The target is a metallo-beta-lactamase domain-containing protein from Bacteroidales.

Here is its sequence: MNEKAIIRLVRNATLKINYAGHTILVDPVFADKGTLQSALGVYKTPRVHLVMPISEITEGVDMVLLTHNHIDHYEPSVKQYLPKDIPFYTQPQDKDTLVQDGFTSVEVIEGNKEMGNLIIYRTTGHHGFGLIGQMMGPVSGYVLMAEGLPTVYIMGDCKWEPYILEIVEKYRPDYIVVNSGGAVFPEFSKIGGCIIPDEEEVMAMLDALPTHIKLIAVHMDAIDHCQTTREILRNEARHHGADMSRLIIPEDGESIIL

And here is the starting nanobody, numbered sequentially: QVQLVESGGGLVQAGGSLRLSCAASGFDFDDFDMNWFRRAPGKEREFVAAISVEGDERFYTDSVQGRFTISRDHAKNTVSLQMNSLRPEDTAVYYCAATGIENGFLKMYWGQGTRVTVSA

Predicted complex (target, then binder):
Amino acid sequence: MNEKAIIRLVRNATLKINYAGHTILVDPVFADKGTLQSALGVYKTPRVHLVMPISEITEGVDMVLLTHNHIDHYEPSVKQYLPKDIPFYTQPQDKDTLVQDGFTSVEVIEGNKEMGNLIIYRTTGHHGFGLIGQMMGPVSGYVLMAEGLPTVYIMGDCKWEPYILEIVEKYRPDYIVVNSGGAVFPEFSKIGGCIIPDEEEVMAMLDALPTHIKLIAVHMDAIDHCQTTREILRNEARHHGADMSRLIIPEDGESIIL
Amino acid sequence: QVQLVESGGGLVQAGGSLRLSCAASGFDFDDFDMNWFRRAPGKEREFVAAISVEGDERFYTDSVQGRFTISRDHAKNTVSLQMNSLRPEDTAVYYCAATGIENGFLKMYWGQGTRVTVSA
Repeated sequence: MNEKAIIRLVRNATLKINYAGHTILVDPVFADKGTLQSALGVYKTPRVHLVMPISEITEGVDMVLLTHNHIDHYEPSVKQYLPKDIPFYTQPQDKDTLVQDGFTSVEVIEGNKEMGNLIIYRTTGHHGFGLIGQMMGPVSGYVLMAEGLPTVYIMGDCKWEPYILEIVEKYRPDYIVVNSGGAVFPEFSKIGGCIIPDEEEVMAMLDALPTHIKLIAVHMDAIDHCQTTREILRNEARHHGADMSRLIIPEDGESIIL
Repeated sequence: QVQLVESGGGLVQAGGSLRLSCAASGFDFDDFDMNWFRRAPGKEREFVAAISVEGDERFYTDSVQGRFTISRDHAKNTVSLQMNSLRPEDTAVYYCAATGIENGFLKMYWGQGTRVTVSA
């Protein structure tokens, strides 16, 4: 009997994924509504509560993938709720922070990591363009691959650009998780625009990608500098005439069976 | 205490030049990107120019490209904006800013601004 692949949106970019016999936590943020630094200094962040208890989020988790250590993807309370020896995979620039937080099994995936049927690749990209992209620093994504399961590409906070299409051609994902919140710092909007995809960029991705690929759009309605809401994205997709079967927009706590 | 103090503003005729300067104190100047922003009457503050931490990359908004030059002096903790071929549209209060990313979010320190008026 083949095991199902399941992606559950916890909140914002935090995912709980059942894949190839593993339970994978991506970009853990457990902070309650309003307890983190505000991105714009206007609204409390996160703007919404967790829809489930932290014990349910952590239940059965046997590894963590971290795309980058910005506070909306990794925050200080996480170290209180995860085993210190949990396998924790990250990019090179973030390893020291995780070790300082007390995690003892921190590994950088340089090419790939094989764990039985599961293969994980780490990808790179840009967290914005121009000056603001340079300031945002390095960001990673991950490709999950296993025989008999759909291939999943978690883009992280990467912008859509021709390099991403090269990744898609190389790994041939069936699903791409796209951080679609259109985050912007208004002071720098003219020299780099959004620092993650907005609704127009998601439409450009649908147009450019092979038609069998489905997008799972997350990173919306939770952080105050994210200007693209689920409603804005749905409206833009309808106006664009997009094939809505190719664009999955989960609510917080929703599971997607792949 | 963080301070950014701009100087060098004034009245100038179109086609003329001004050099703005910004003196920084109260933070590690060598660790921040430095910027100029401006606010024209009745408009929102907009980006003008930036220079990287190391001083090796410079960025400009399209309307000033080729006319304005940003520079920084690590020994004096100053950032400067040389503004040439000034136009009436350049009339604004010009602000010095220091920027960085803290926890993935933009952190900015602002000066009080210096007024530039370009007469037709």

Every structure and outcome you will see came from comparing computer predictions, and none was measured.

We began with I101Y, in the binder's CDR3 loop, where Ile101 rested against the target's Met135 and Met136. Relative to the start, this mutation was predicted to be highly detrimental to binding. No reliable pose emerged, perhaps because the ring was too bulky beside those methionines. The start remained our baseline.

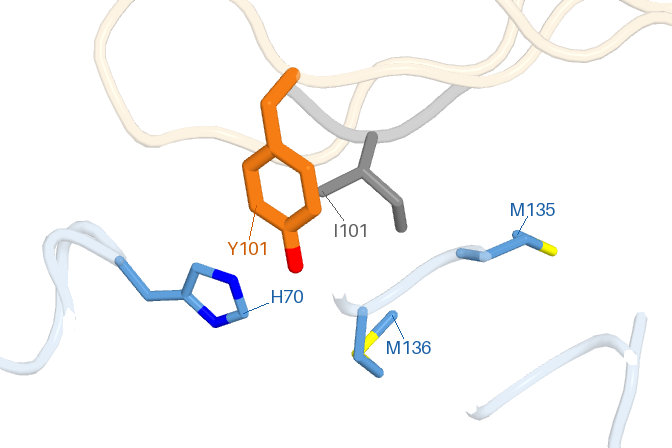
I101Y is shown near target His70, Met135 and Met136, with the old side chain gray, the new one orange and target residues blue. The close-ups each come from a single predicted structure, whose polar contacts are dashed; the discussion ignores those that don't recur across predictions.

The next design combined A50Y, T99W and I101M. In CDR2, Ala50 touched target Leu131, while in CDR3, Thr99 touched target Phe188 and Ile101 the methionines. Judged against the baseline, the trio diminished predicted binding. The nanobody could not be placed with confidence, and no single mutation could be blamed.

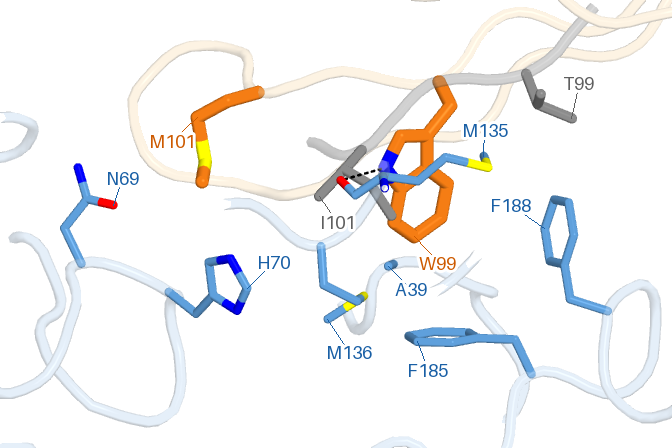
T99W and I101M are shown with target residues including Met135, Met136 and Phe188.

Then came D33T, N35Y and T99D. In CDR1, Asp33 grazed target Leu131 and Met135, and Asn35 grazed Leu131 and Phe188, the ring Thr99 leaned on. This variant was dropped, with far worse predicted binding. Its pose was uncertain. A charge beside Phe188 or extra bulk at 35 may have hurt.

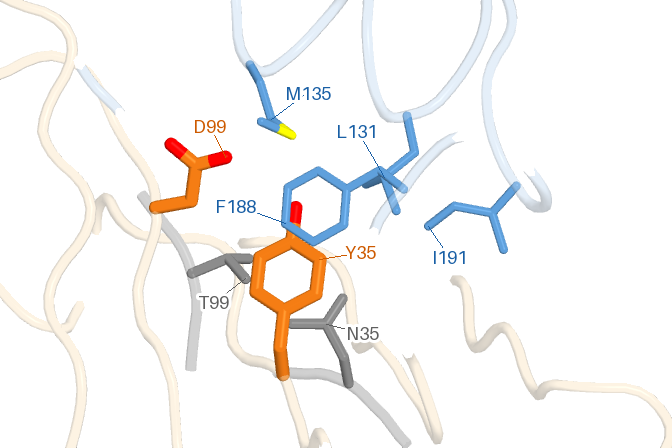
N35Y and T99D appear with target Leu131, Met135, Phe188 and Ile191.

I101V trimmed a carbon from the isoleucine facing target Met135 and Met136. In predicted binding, the variant was improved, and it became the baseline. Valine kept both contacts, and binder Asp33 now settled against Met135. A smaller hydrophobic side chain probably let the surfaces fit more closely.

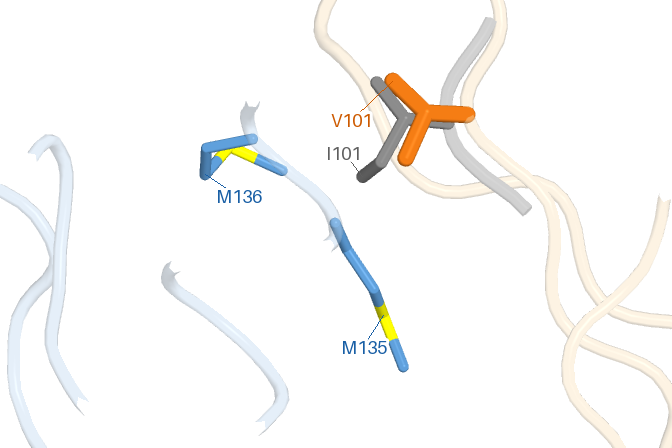
I101V is shown beside target Met135 and Met136.

In CDR2, E57H replaced a glutamate that hydrogen-bonded to target Gln134. The variant was predicted to bind far less strongly, and it gave no dependable pose. Histidine may have lacked the reach or geometry with which a flexible carboxylate accepts a bond from glutamine.

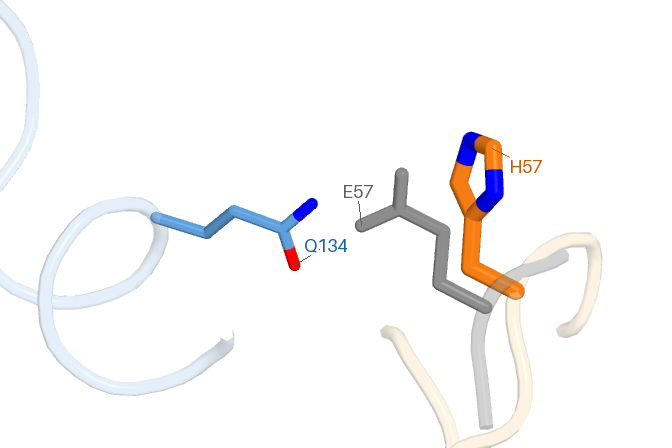
E57H is shown beside target Gln134.

Next, F59K, T99M and G104Q went in together. Phe59 in CDR2 lay on target Leu131, Thr99 on Met135 and Phe188, and Gly104 in CDR3 just brushed His70, Met136 and Phe185. Relative to the baseline, the set was expected to harm binding severely.

Lys59 hydrogen-bonded to the backbone of target Lys190 and touched Ile191, while Met99 added Phe185. Gln104 nestled against target Asn69, His70 and Ile71, bonding to Asn69 and the backbones of Ile71 and Tyr74. But the pose shifted. Target Gln134 traded binder Glu57 for Ser52 and Val53, and framework Phe37 and Phe47 lost target Glu187 and Phe188, respectively. The new contacts apparently could not repay that displacement.

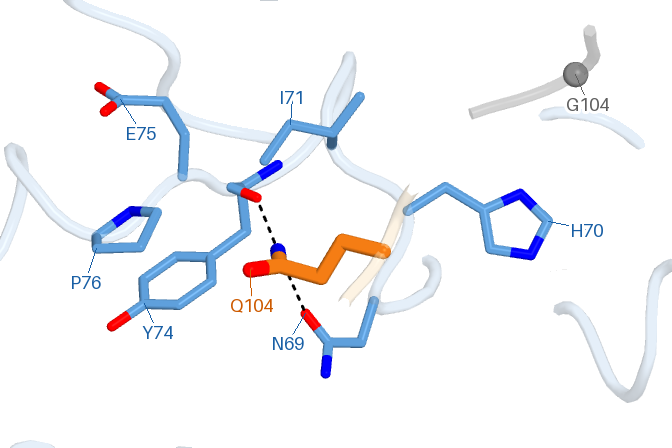
G104Q appears with target residues including Asn69, His70, Ile71 and Tyr74, with the old binder laid onto the new pose.

N35W put tryptophan where Asn35 had skimmed target Leu131 and Phe188. Judged against the baseline, it greatly diminished modelled binding. There was no trustworthy pose to inspect, but light contact need not mean spare room, and the ring probably did not fit.

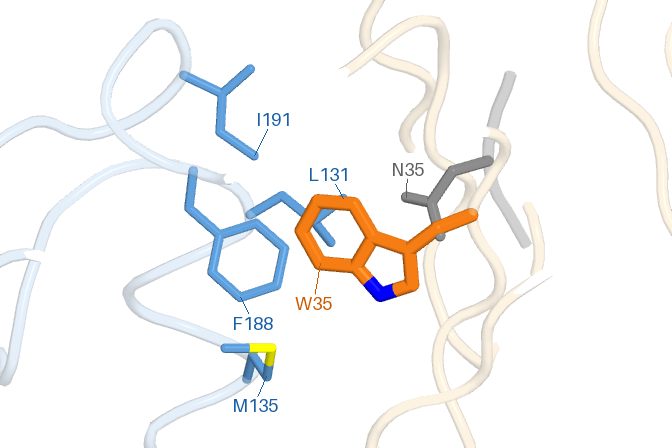
N35W is shown among target Leu131, Met135, Phe188 and Ile191.

T99I changed the threonine lying against target Met135 and Phe188. This variant was one to drop, predicted to bind far worse. Its placement was unresolved. Although isoleucine suits greasy neighbours, its larger, stiffly branched shape may have been awkward here.

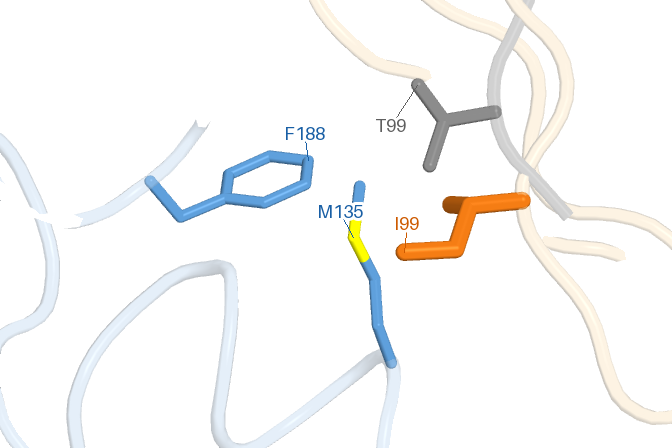
T99I is shown with target Met135 and Phe188.

E102L altered a CDR3 glutamate whose backbone hydrogen-bonded to target Gln37. In predicted binding, the variant was essentially unchanged, so the baseline kept Glu102. Leucine made the same backbone bond, which suggested that the side chain mattered little.

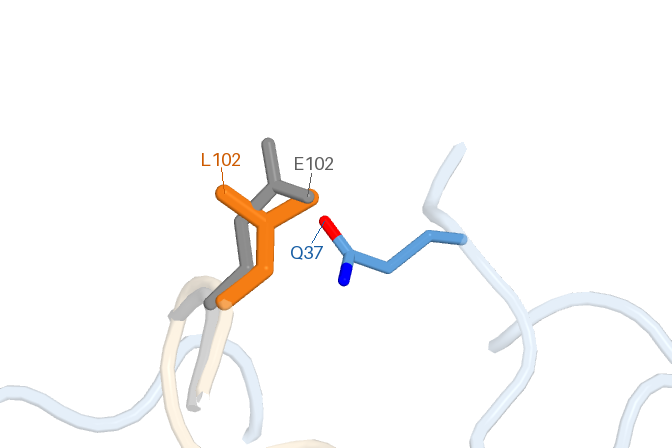
E102L is shown beside target Gln37.

Back in CDR1, D33N neutralized the aspartate resting on target Met135. The variant was expected to bind much less strongly. No convincing pose was found, and the old contact did not explain why so modest a change cost so much.

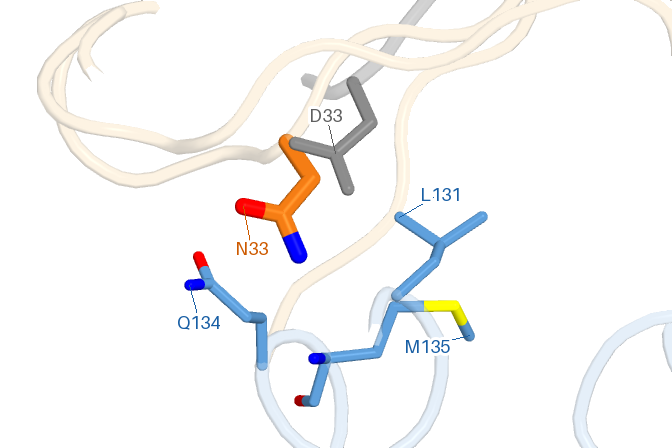
D33N appears with target Leu131, Gln134 and Met135.

Another design joined T99Y, L106W and M108H in CDR3. All three original residues touched target Phe188, with Thr99 also reaching Met135, Leu106 reaching Ile132 and Phe185, and Met108 reaching Glu187. Relative to the baseline, the combination was predicted to be very damaging to binding. It left the pose in doubt, possibly because the new rings crowded one another around Phe188.

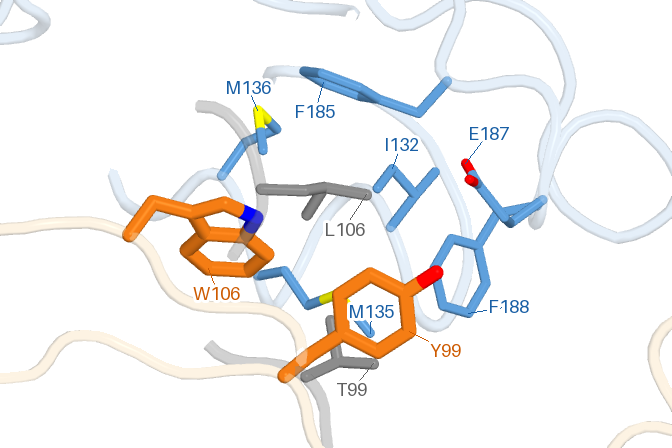
L106W and T99Y appear near target Met135, Phe185 and Phe188, with the variant laid onto the earlier design's pose.

N103R replaced a CDR3 asparagine that hydrogen-bonded to target Gln37 and lay against Ile71, pairing with it backbone to backbone. Judged against the baseline, it improved predicted binding and was carried forward. Arginine kept the Ile71 interactions and bonded to the backbones of target Asn69 and Tyr74. Binder Phe105 gained target Thr45, although positions 102 and 103 both let go of Gln37. Arginine's long reach and hydrogen-bond donors probably suited this loop's carbonyls.

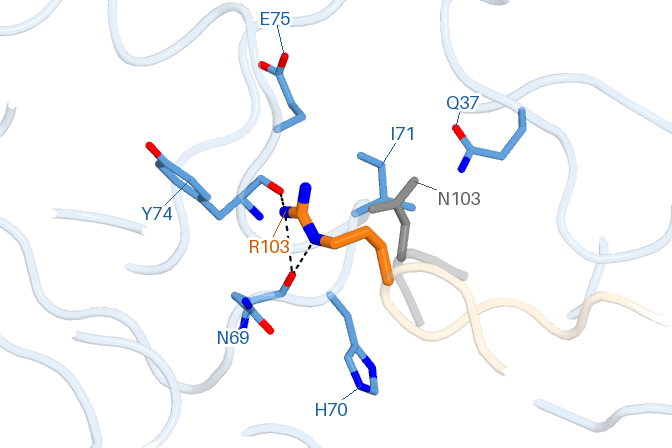
N103R is shown with target residues including Gln37, Asn69, Ile71 and Tyr74.

On that baseline, D33P put proline where aspartate met target Met135. The variant was discarded, with much poorer computed binding. Proline only grazed target Leu131 and Met135, and binder Phe47, Phe105 and Leu106 lost Leu131, Thr45 and Ile132, respectively. In this setting, its rigid ring may have loosened the wider fit.

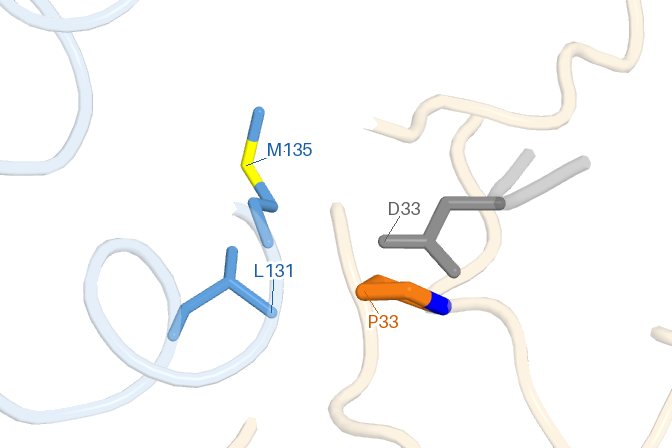
D33P is shown beside target Leu131 and Met135.

F105V shrank a CDR3 phenylalanine that spread across target Gln37, Ser38, Ala39, Thr45, Ile71 and Ile223. In predicted binding, this variant was badly impaired. Valine reached only Ile71, while binder Arg103 stopped packing against that residue and Leu106 lost target Ile132. Valine was probably too short to cover the patch.

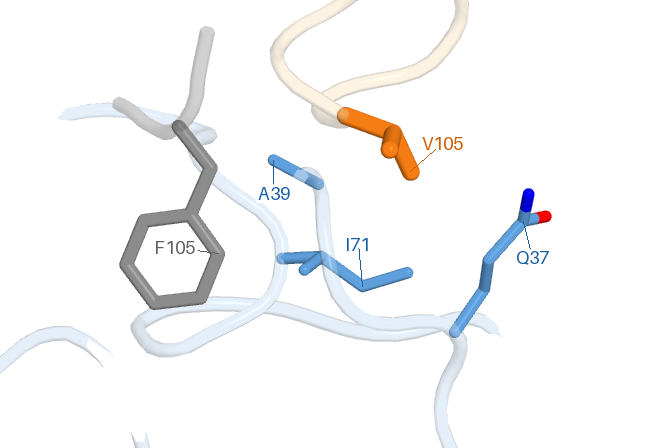
F105V appears with target Gln37, Ala39 and Ile71, with the old binder laid onto the new pose.

Next door, G104F added a ring to the glycine that had lightly touched target His70, Met136 and Phe185. The variant was predicted to bind far less strongly. Phe104 met target Ala39, His70, Ile71 and Asp72, but binder Thr99, Arg103 and Phe105 lost packing against Met135, Ile71 and Ala39, respectively. Glycine's small size or flexibility had probably helped its neighbours settle.

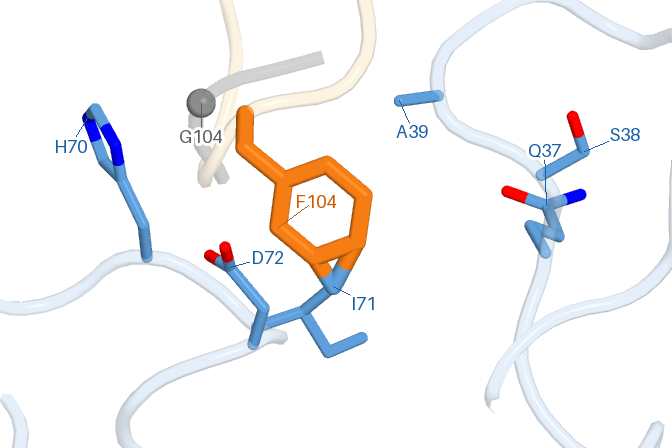
G104F is shown with target residues including Ala39, His70, Ile71 and Asp72.

T99M was then tried alone, replacing the threonine against target Met135 and Phe188. Relative to the baseline, it was predicted to be detrimental to binding. Methionine kept both contacts and added target Leu131, but binder Met108 lost Glu187. Extra bulk again seemed unwelcome, though a flexible chain may have been easier to house than isoleucine.

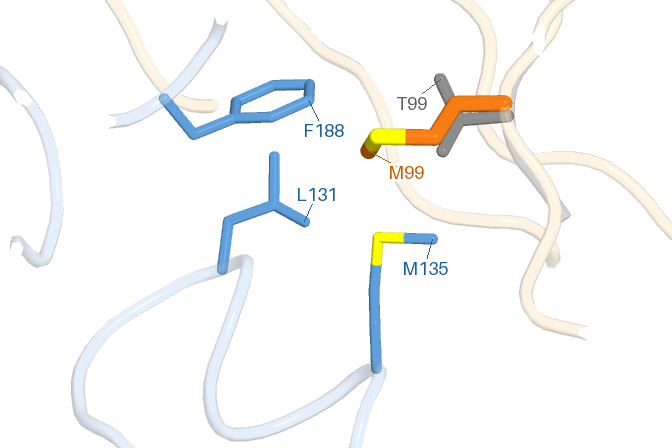
T99M is shown with target Leu131, Met135 and Phe188.

The next design combined D33P, T99S and F105I. Asp33 had touched target Met135, Thr99 had touched Met135 and Phe188, and Phe105 had covered the patch around Ala39 and Ile71. Judged against the baseline, these mutations improved predicted binding, and all were kept.

Pro33 now sat against target Leu131 and Met135, Ser99 retained threonine's partners, and Ile105 held Gln37, Ala39 and Ile71. Binder Arg103 gained packing against target Asn69, Leu106 exchanged Ile132 for Glu187, and Phe47 lost Leu131. Remember that proline alone had fared very poorly. Perhaps the smaller serine gave it room to settle, but no mutation could be credited individually.

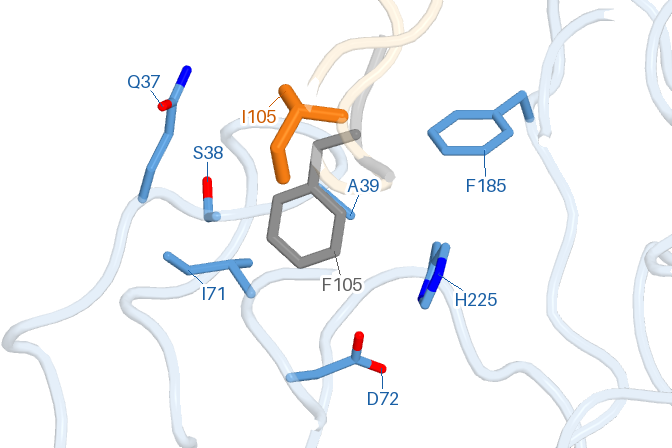
F105I is shown with target residues including Gln37, Ser38, Ala39 and Ile71.

That design was the best overall, carrying D33P, T99S, I101V, N103R and F105I. Its interface was modelled with confidence, and it was predicted to bind far better than the start.

Here is its sequence: QVQLVESGGGLVQAGGSLRLSCAASGFDFDDFPMNWFRRAPGKEREFVAAISVEGDERFYTDSVQGRFTISRDHAKNTVSLQMNSLRPEDTAVYYCAASGVERGILKMYWGQGTRVTVSA

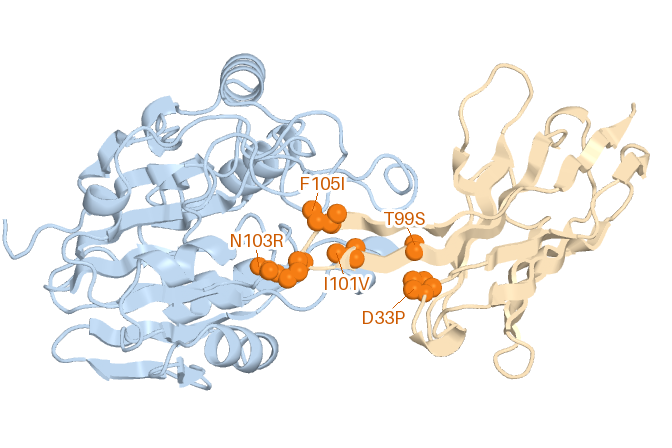
The whole final complex is shown with the target pale blue, the binder pale orange and the side chains that differ from the start as orange spheres.

So what did this target want from a binder? Against its helical Leu131, Met135 and Met136, the predictions favored compact side chains: valine at 101, and proline at 33 when accompanied by Ser99 and Ile105. Around target Phe188, they favored retaining the binder's Asn35, Phe37, Phe47, Leu106 and Met108, a mostly hydrophobic cradle, with Phe59 covering nearby Leu131 and Ile191.

For polar contacts, they favored binder Glu57 facing target Gln134, and Arg103 reaching the backbone of target Asn69 and Tyr74. Binder position 104 did best as glycine, and 105 with a hydrophobic side chain larger than valine, while 102 tolerated leucine. The predictions argued against aromatic rings at 35, 101 and 104, anything larger than threonine at 99, and isolated changes at 33. They also warned against adding contacts at the expense of the fit around them.